Engineer: The target is an HTH cro/C1-type domain-containing protein.

Target sequence: MASLNVGNLGEYLREQRRNAQLSLRQLAEAAGVSNPYLSQIERGLRKPSAEVLQQVAKALRISAETLYVRAGILDEREREELETRAVILADPSINERQKQVLLQIYDSFRKENGLDTETKGADHTTEDGTSPEL

Starting minibinder: PSNLTEAERKALFRARGIEEVARRLGPGVVERNPSEILAVADDASVEEQFILLIEDLIDDIEFLQ

Analyst: All structures and binding outcomes here are computed predictions, not measurements.

Engineer: The first candidate makes the binder changes A39P and L64F. Ala39 in helix 2 rests against the target's Arg25, and Leu64 in helix 3 against its Gln21 and Ser23. What happens?

Analyst: The pair is predicted to bind far more weakly than the start, with no reliable bound arrangement. Proline may distort the helix, or phenylalanine may fit poorly.

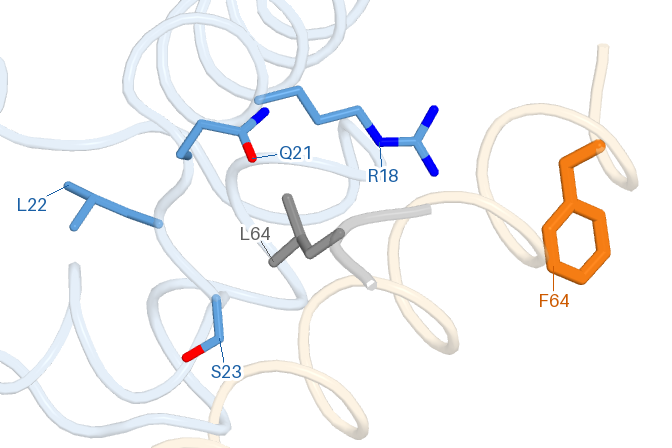
L64F is overlaid on the earlier pose near target Arg18, Gln21, Leu22 and Ser23, with the old side chain gray, the new one orange and target residues blue. These views use one predicted model apiece and draw its polar contacts as dashes; a bond that most other predictions lack is treated as absent in the text.

Engineer: What about Q49E? The binder's Gln49, in helix 3, lies against the target's Pro36.

Analyst: It is strongly disfavored by the calculation, and the binder's placement becomes uncertain. Glutamate is nearly glutamine's size, so the likely problem is a charge beside the nonpolar proline ring.

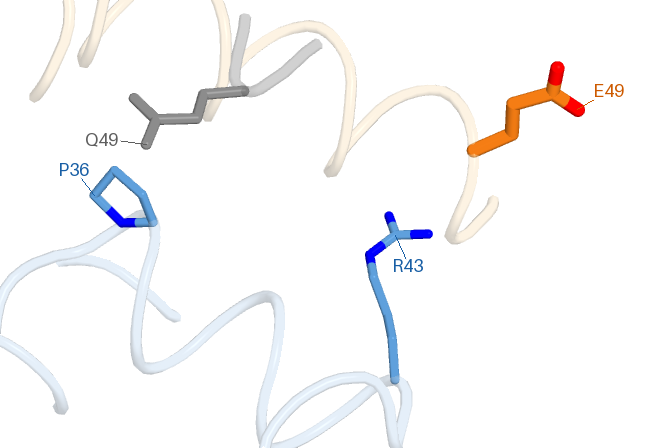
Q49E is laid onto the earlier pose beside target Pro36 and Arg43.

Engineer: F63E replaces the helix 3 ring that leans on the target's Arg18. How does it fare?

Analyst: It comes out far behind in the prediction, without a dependable pose. Glutamate could in principle pair with arginine, but apparently cannot replace the ring's broad packing surface.

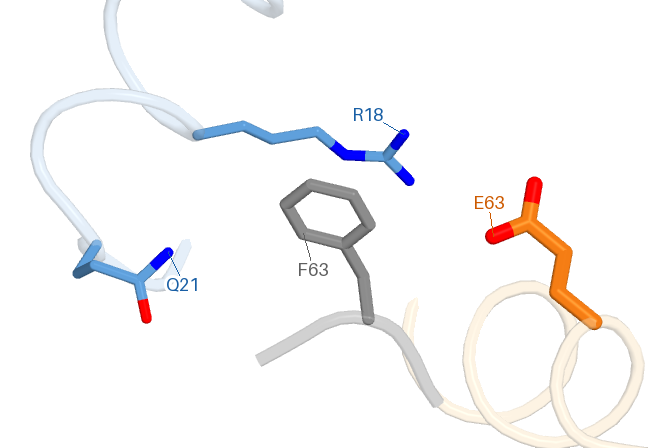
F63E is superimposed on the earlier pose with target Arg18 and Gln21.

Engineer: And D60H? Asp60, in helix 3, forms a salt bridge with the target's Arg17, touches its Ser23 and hydrogen-bonds to its Leu24 backbone.

Analyst: That is computed to be highly unfavorable, and no convincing complex emerges. Histidine is bulkier and mostly neutral, so it probably cannot serve both the arginine and the backbone.

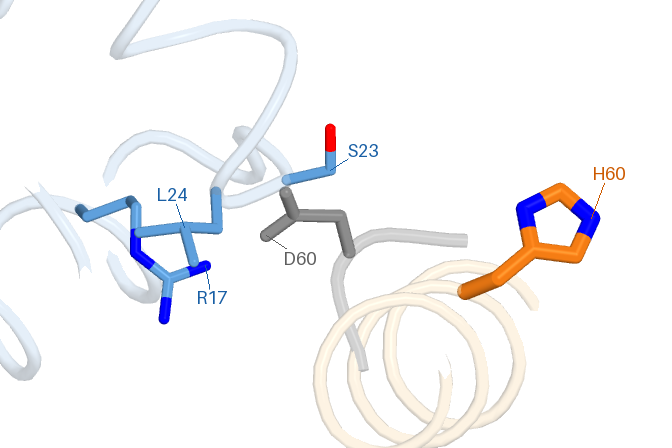
D60H is shown with target Arg17, Ser23 and Leu24.

Engineer: Suppose Q49E and L64F come together, altering the contacts with target Pro36 and with target Gln21 and Ser23?

Analyst: Predicted binding is much weaker, with no clear docking position. Q49E alone could account for that, so this says little about L64F.

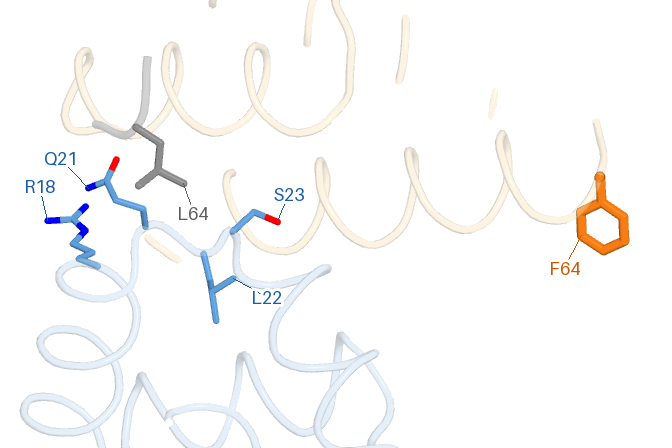
L64F is placed on the earlier pose among target Arg18, Gln21, Leu22 and Ser23.

Engineer: Next come S2P and D59E. Ser2 is a loop residue without a steady target contact, and Asp59 in helix 3 forms a salt bridge with the target's Arg14.

Analyst: This candidate is predicted to bind more tightly and becomes the current lead, carrying both changes forward. Glu59 pairs with the target's Arg14 and Arg18, while Pro2 makes no lasting contact. The longer acid's reach is a plausible cause, though neither change is tested alone.

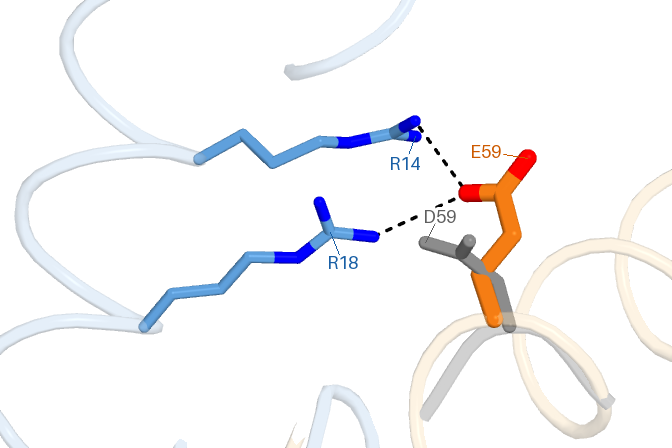
D59E is shown with target Arg14 and Arg18.

Engineer: What of G17A in helix 1 with I51E in helix 3? Neither original residue consistently touches the target.

Analyst: They come out behind the current lead in the prediction. Neither new residue engages the target, so contacts don't explain the loss.

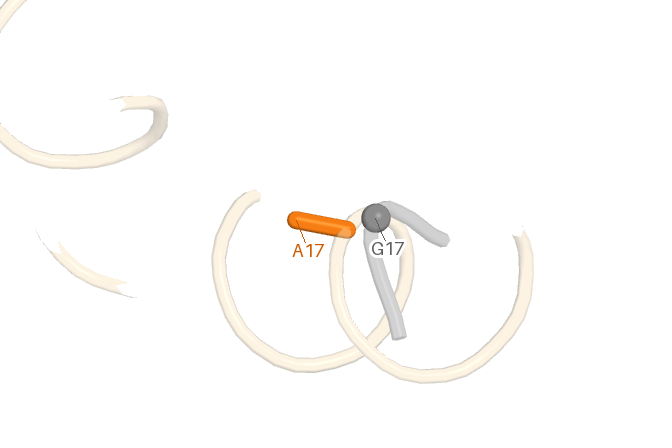
G17A is shown with no target residue close enough to draw.

Engineer: How about A39K with Q49E? In the current lead, Ala39 only grazes the target's Arg25, and Gln49 still meets its Pro36.

Analyst: The calculation heavily disfavors the pair and gives no trustworthy pose. That fits the earlier Q49E result and leaves lysine's own effect unclear.

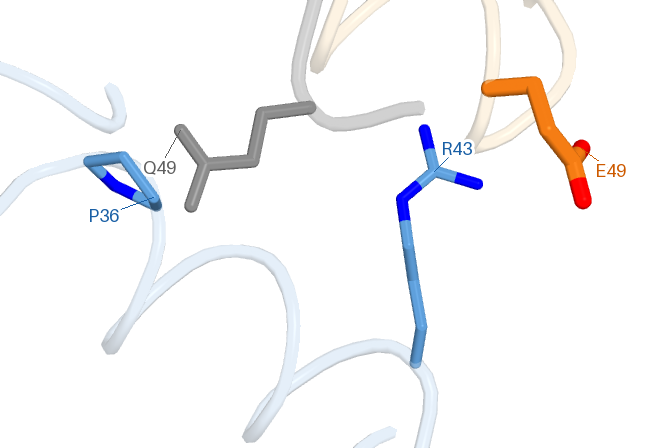
Q49E is overlaid on the earlier pose near target Pro36 and Arg43.

Engineer: Now G17A is paired with V46T, in a binder loop. Neither position has a regular partner on the target.

Analyst: Predicted binding is about the same, so the current lead stays. Neither residue gains a contact. G17A seems tolerated, which suggests that I51E caused the earlier loss, perhaps by disturbing the binder's own packing.

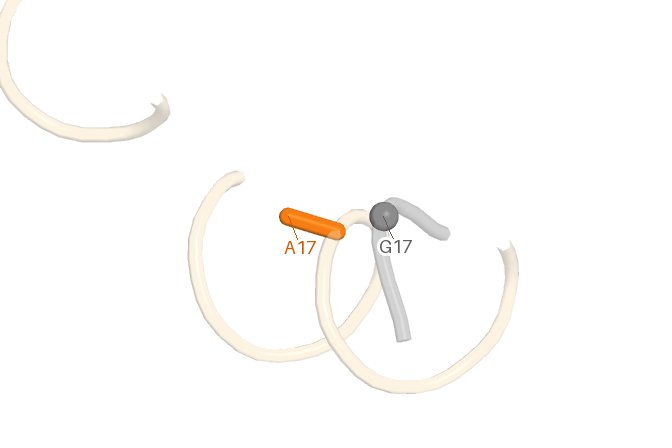
G17A appears without any target residue in drawing range.

Engineer: What does Q49E do alone on the current lead, where Gln49 sits against the target's Pro36?

Analyst: It again falls far behind in the prediction, with no settled binding mode. S2P and D59E evidently don't offset the apparent cost of an acid here.

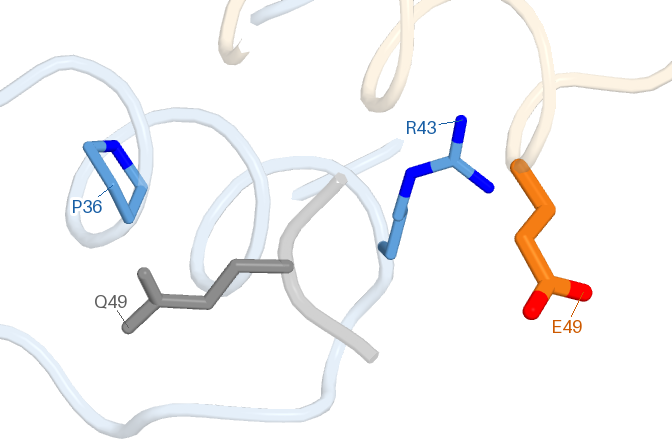
Q49E is set on the earlier pose with target Pro36 and Arg43.

Engineer: And A39G with F63I? Ala39 brushes the target's Arg25, and Phe63 lies against its Arg18.

Analyst: Together they are computed to be very unfavorable, leaving the pose unresolved. Glycine may loosen helix 2, and branched isoleucine may substitute poorly for a flat ring, but their effects can't be separated.

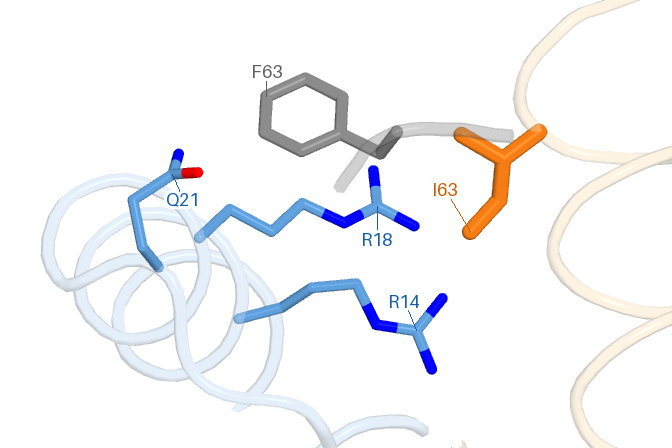
F63I is laid onto the earlier pose near target Arg14, Arg18 and Gln21.

Engineer: Another candidate has L53M and E59D. Leu53 in helix 3 contacts the target's Asn35 and Pro36, and Glu59 bridges its Arg14 and Arg18.

Analyst: It is predicted to bind much more weakly. Met53 keeps both neighbors, but Asp59 reaches only target Arg14, and the binder's Asp43 loses its hydrogen bond and packing with target Asn35. The shorter acid and a shift around methionine could both contribute.

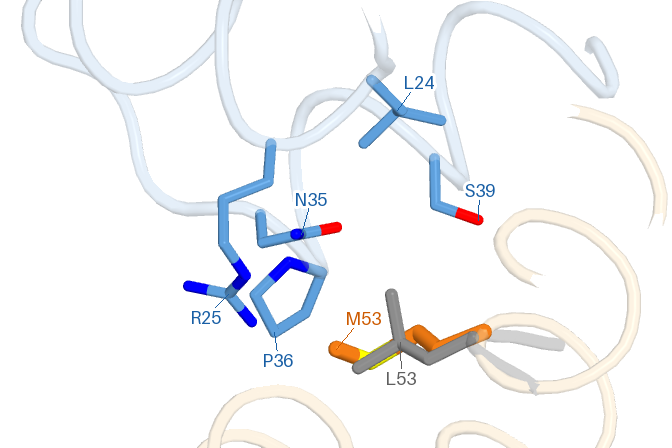
L53M is shown among target Leu24, Arg25, Asn35, Pro36 and Ser39.

Engineer: What about A39K by itself, replacing the alanine that just reaches the target's Arg25?

Analyst: It is disfavored by the calculation, even though Lys39 packs against that arginine and makes a hydrogen bond to it involving the backbone. Bringing two positive charges together may cost more than those contacts return.

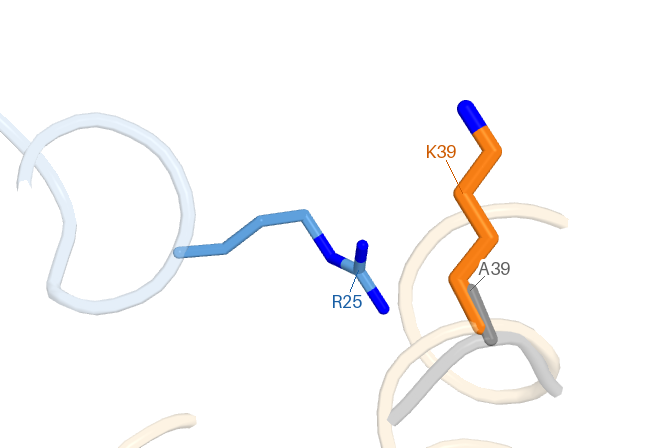
A39K is shown beside target Arg25.

Engineer: How does F63L do, with leucine replacing the ring against the target's Arg18?

Analyst: It comes out behind in the prediction. Leu63 still touches the arginine, so the loss suggests that an aromatic face suits this spot better than an aliphatic chain.

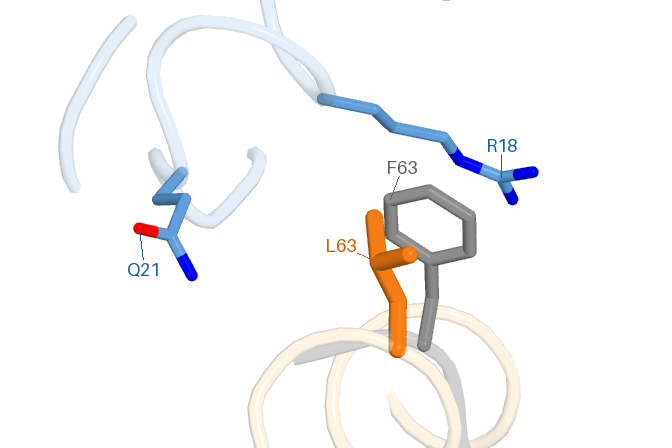
F63L is shown with target Arg18 and Gln21.

Engineer: And L52P? Leu52, in helix 3, meets the target's Arg43 through packing and a backbone hydrogen bond.

Analyst: Predicted binding is far weaker, and the binder has no well-defined placement. Proline lacks the amide hydrogen a helix needs, so it probably disrupts the helix carrying most of the interface.

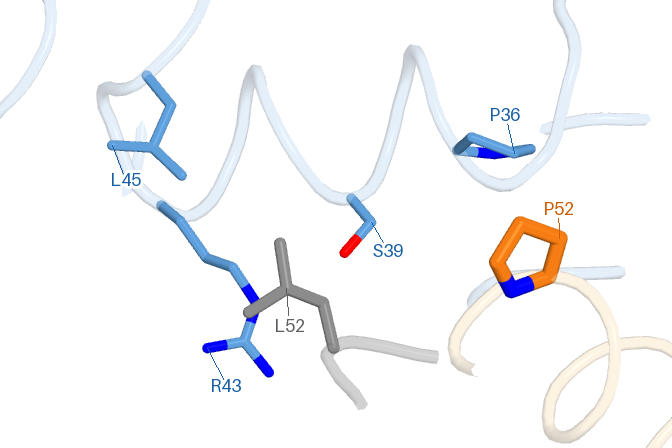
L52P is overlaid on the earlier pose near target Pro36, Ser39, Arg43 and Leu45.

Engineer: What if T5S accompanies Q49E? Thr5 is in a binder loop with no persistent target contact, while Gln49 adjoins the target's Pro36.

Analyst: The combination is computed to be strongly unfavorable and yields no credible pose, like every candidate containing Q49E. Nothing here isolates T5S.

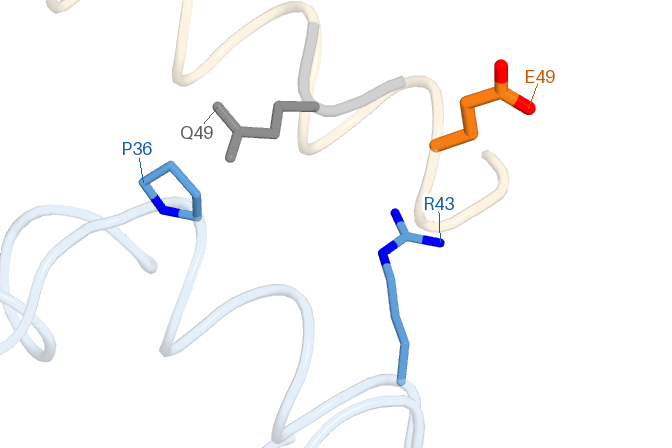
Q49E is superimposed on the earlier pose beside target Pro36 and Arg43.

Engineer: L53K changes the leucine nestled against the target's Asn35 and Pro36. What is the result?

Analyst: It lands far behind in the prediction, with no reliable complex. Lysine likely brings a charge into a snug spot suited to nonpolar packing, on a target face already rich in arginine.

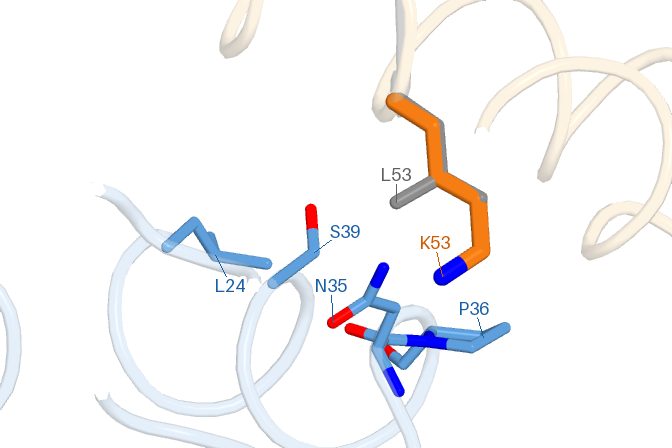
L53K is placed on the earlier pose among target Leu24, Asn35, Pro36 and Ser39.

Engineer: And G28E? Gly28, in the binder's helix 2, has no stable contact with the target.

Analyst: It is favored by the calculation and joins the current lead. Glu28 has no steady contact either, so direct interactions don't explain the gain. It might stabilize the helix or complement the target's positive face from a distance.

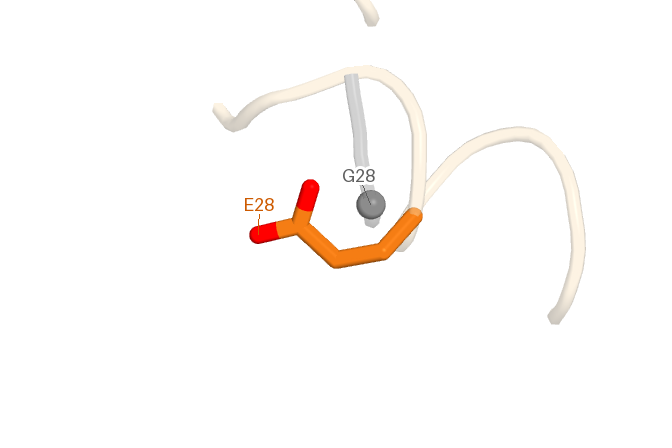
G28E is shown with no target residue near enough to include.

Engineer: Which design is best overall?

Analyst: The one carrying S2P, G28E and D59E. It is predicted to bind far more tightly than the start, with a confidently modeled interface.

Final sequence: PPNLTEAERKALFRARGIEEVARRLGPEVVERNPSEILAVADDASVEEQFILLIEDLIEDIEFLQ

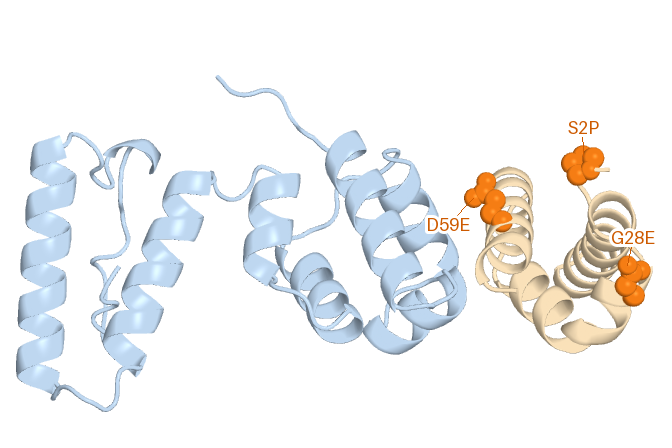
The whole final complex shows the target in pale blue, the binder in pale orange and the side chains that differ from the start as orange spheres.

Engineer: What does this target want from a binder?

Analyst: The predictions favor acids placed to meet its arginines. In the final model, binder Glu36 and Asp43 pair with target Arg25, Asp56 with target Arg43, Glu59 with target Arg18, and Asp60 with target Arg17. Asp43, Asp56 and Asp60 also hydrogen-bond to the target's Asn35, Ser39 and Leu24 backbone, respectively. Binder positions 36, 43 and 56 are never varied, so their roles rest on modeled contacts alone.

For packing along helix 3, the predictions favor neutral Gln49 on target Pro36, Leu52 on target Arg43, Leu53 on target Asn35 and Pro36, and aromatic Phe63 on target Arg18, with Leu64 retained against target Gln21 and Ser23. Negative charge is not welcome everywhere, since glutamate is disfavored at binder positions 49 and 63. The predictions also argue against lysine at 39 or 53, histidine at 60, leucine at 63 and proline at 52.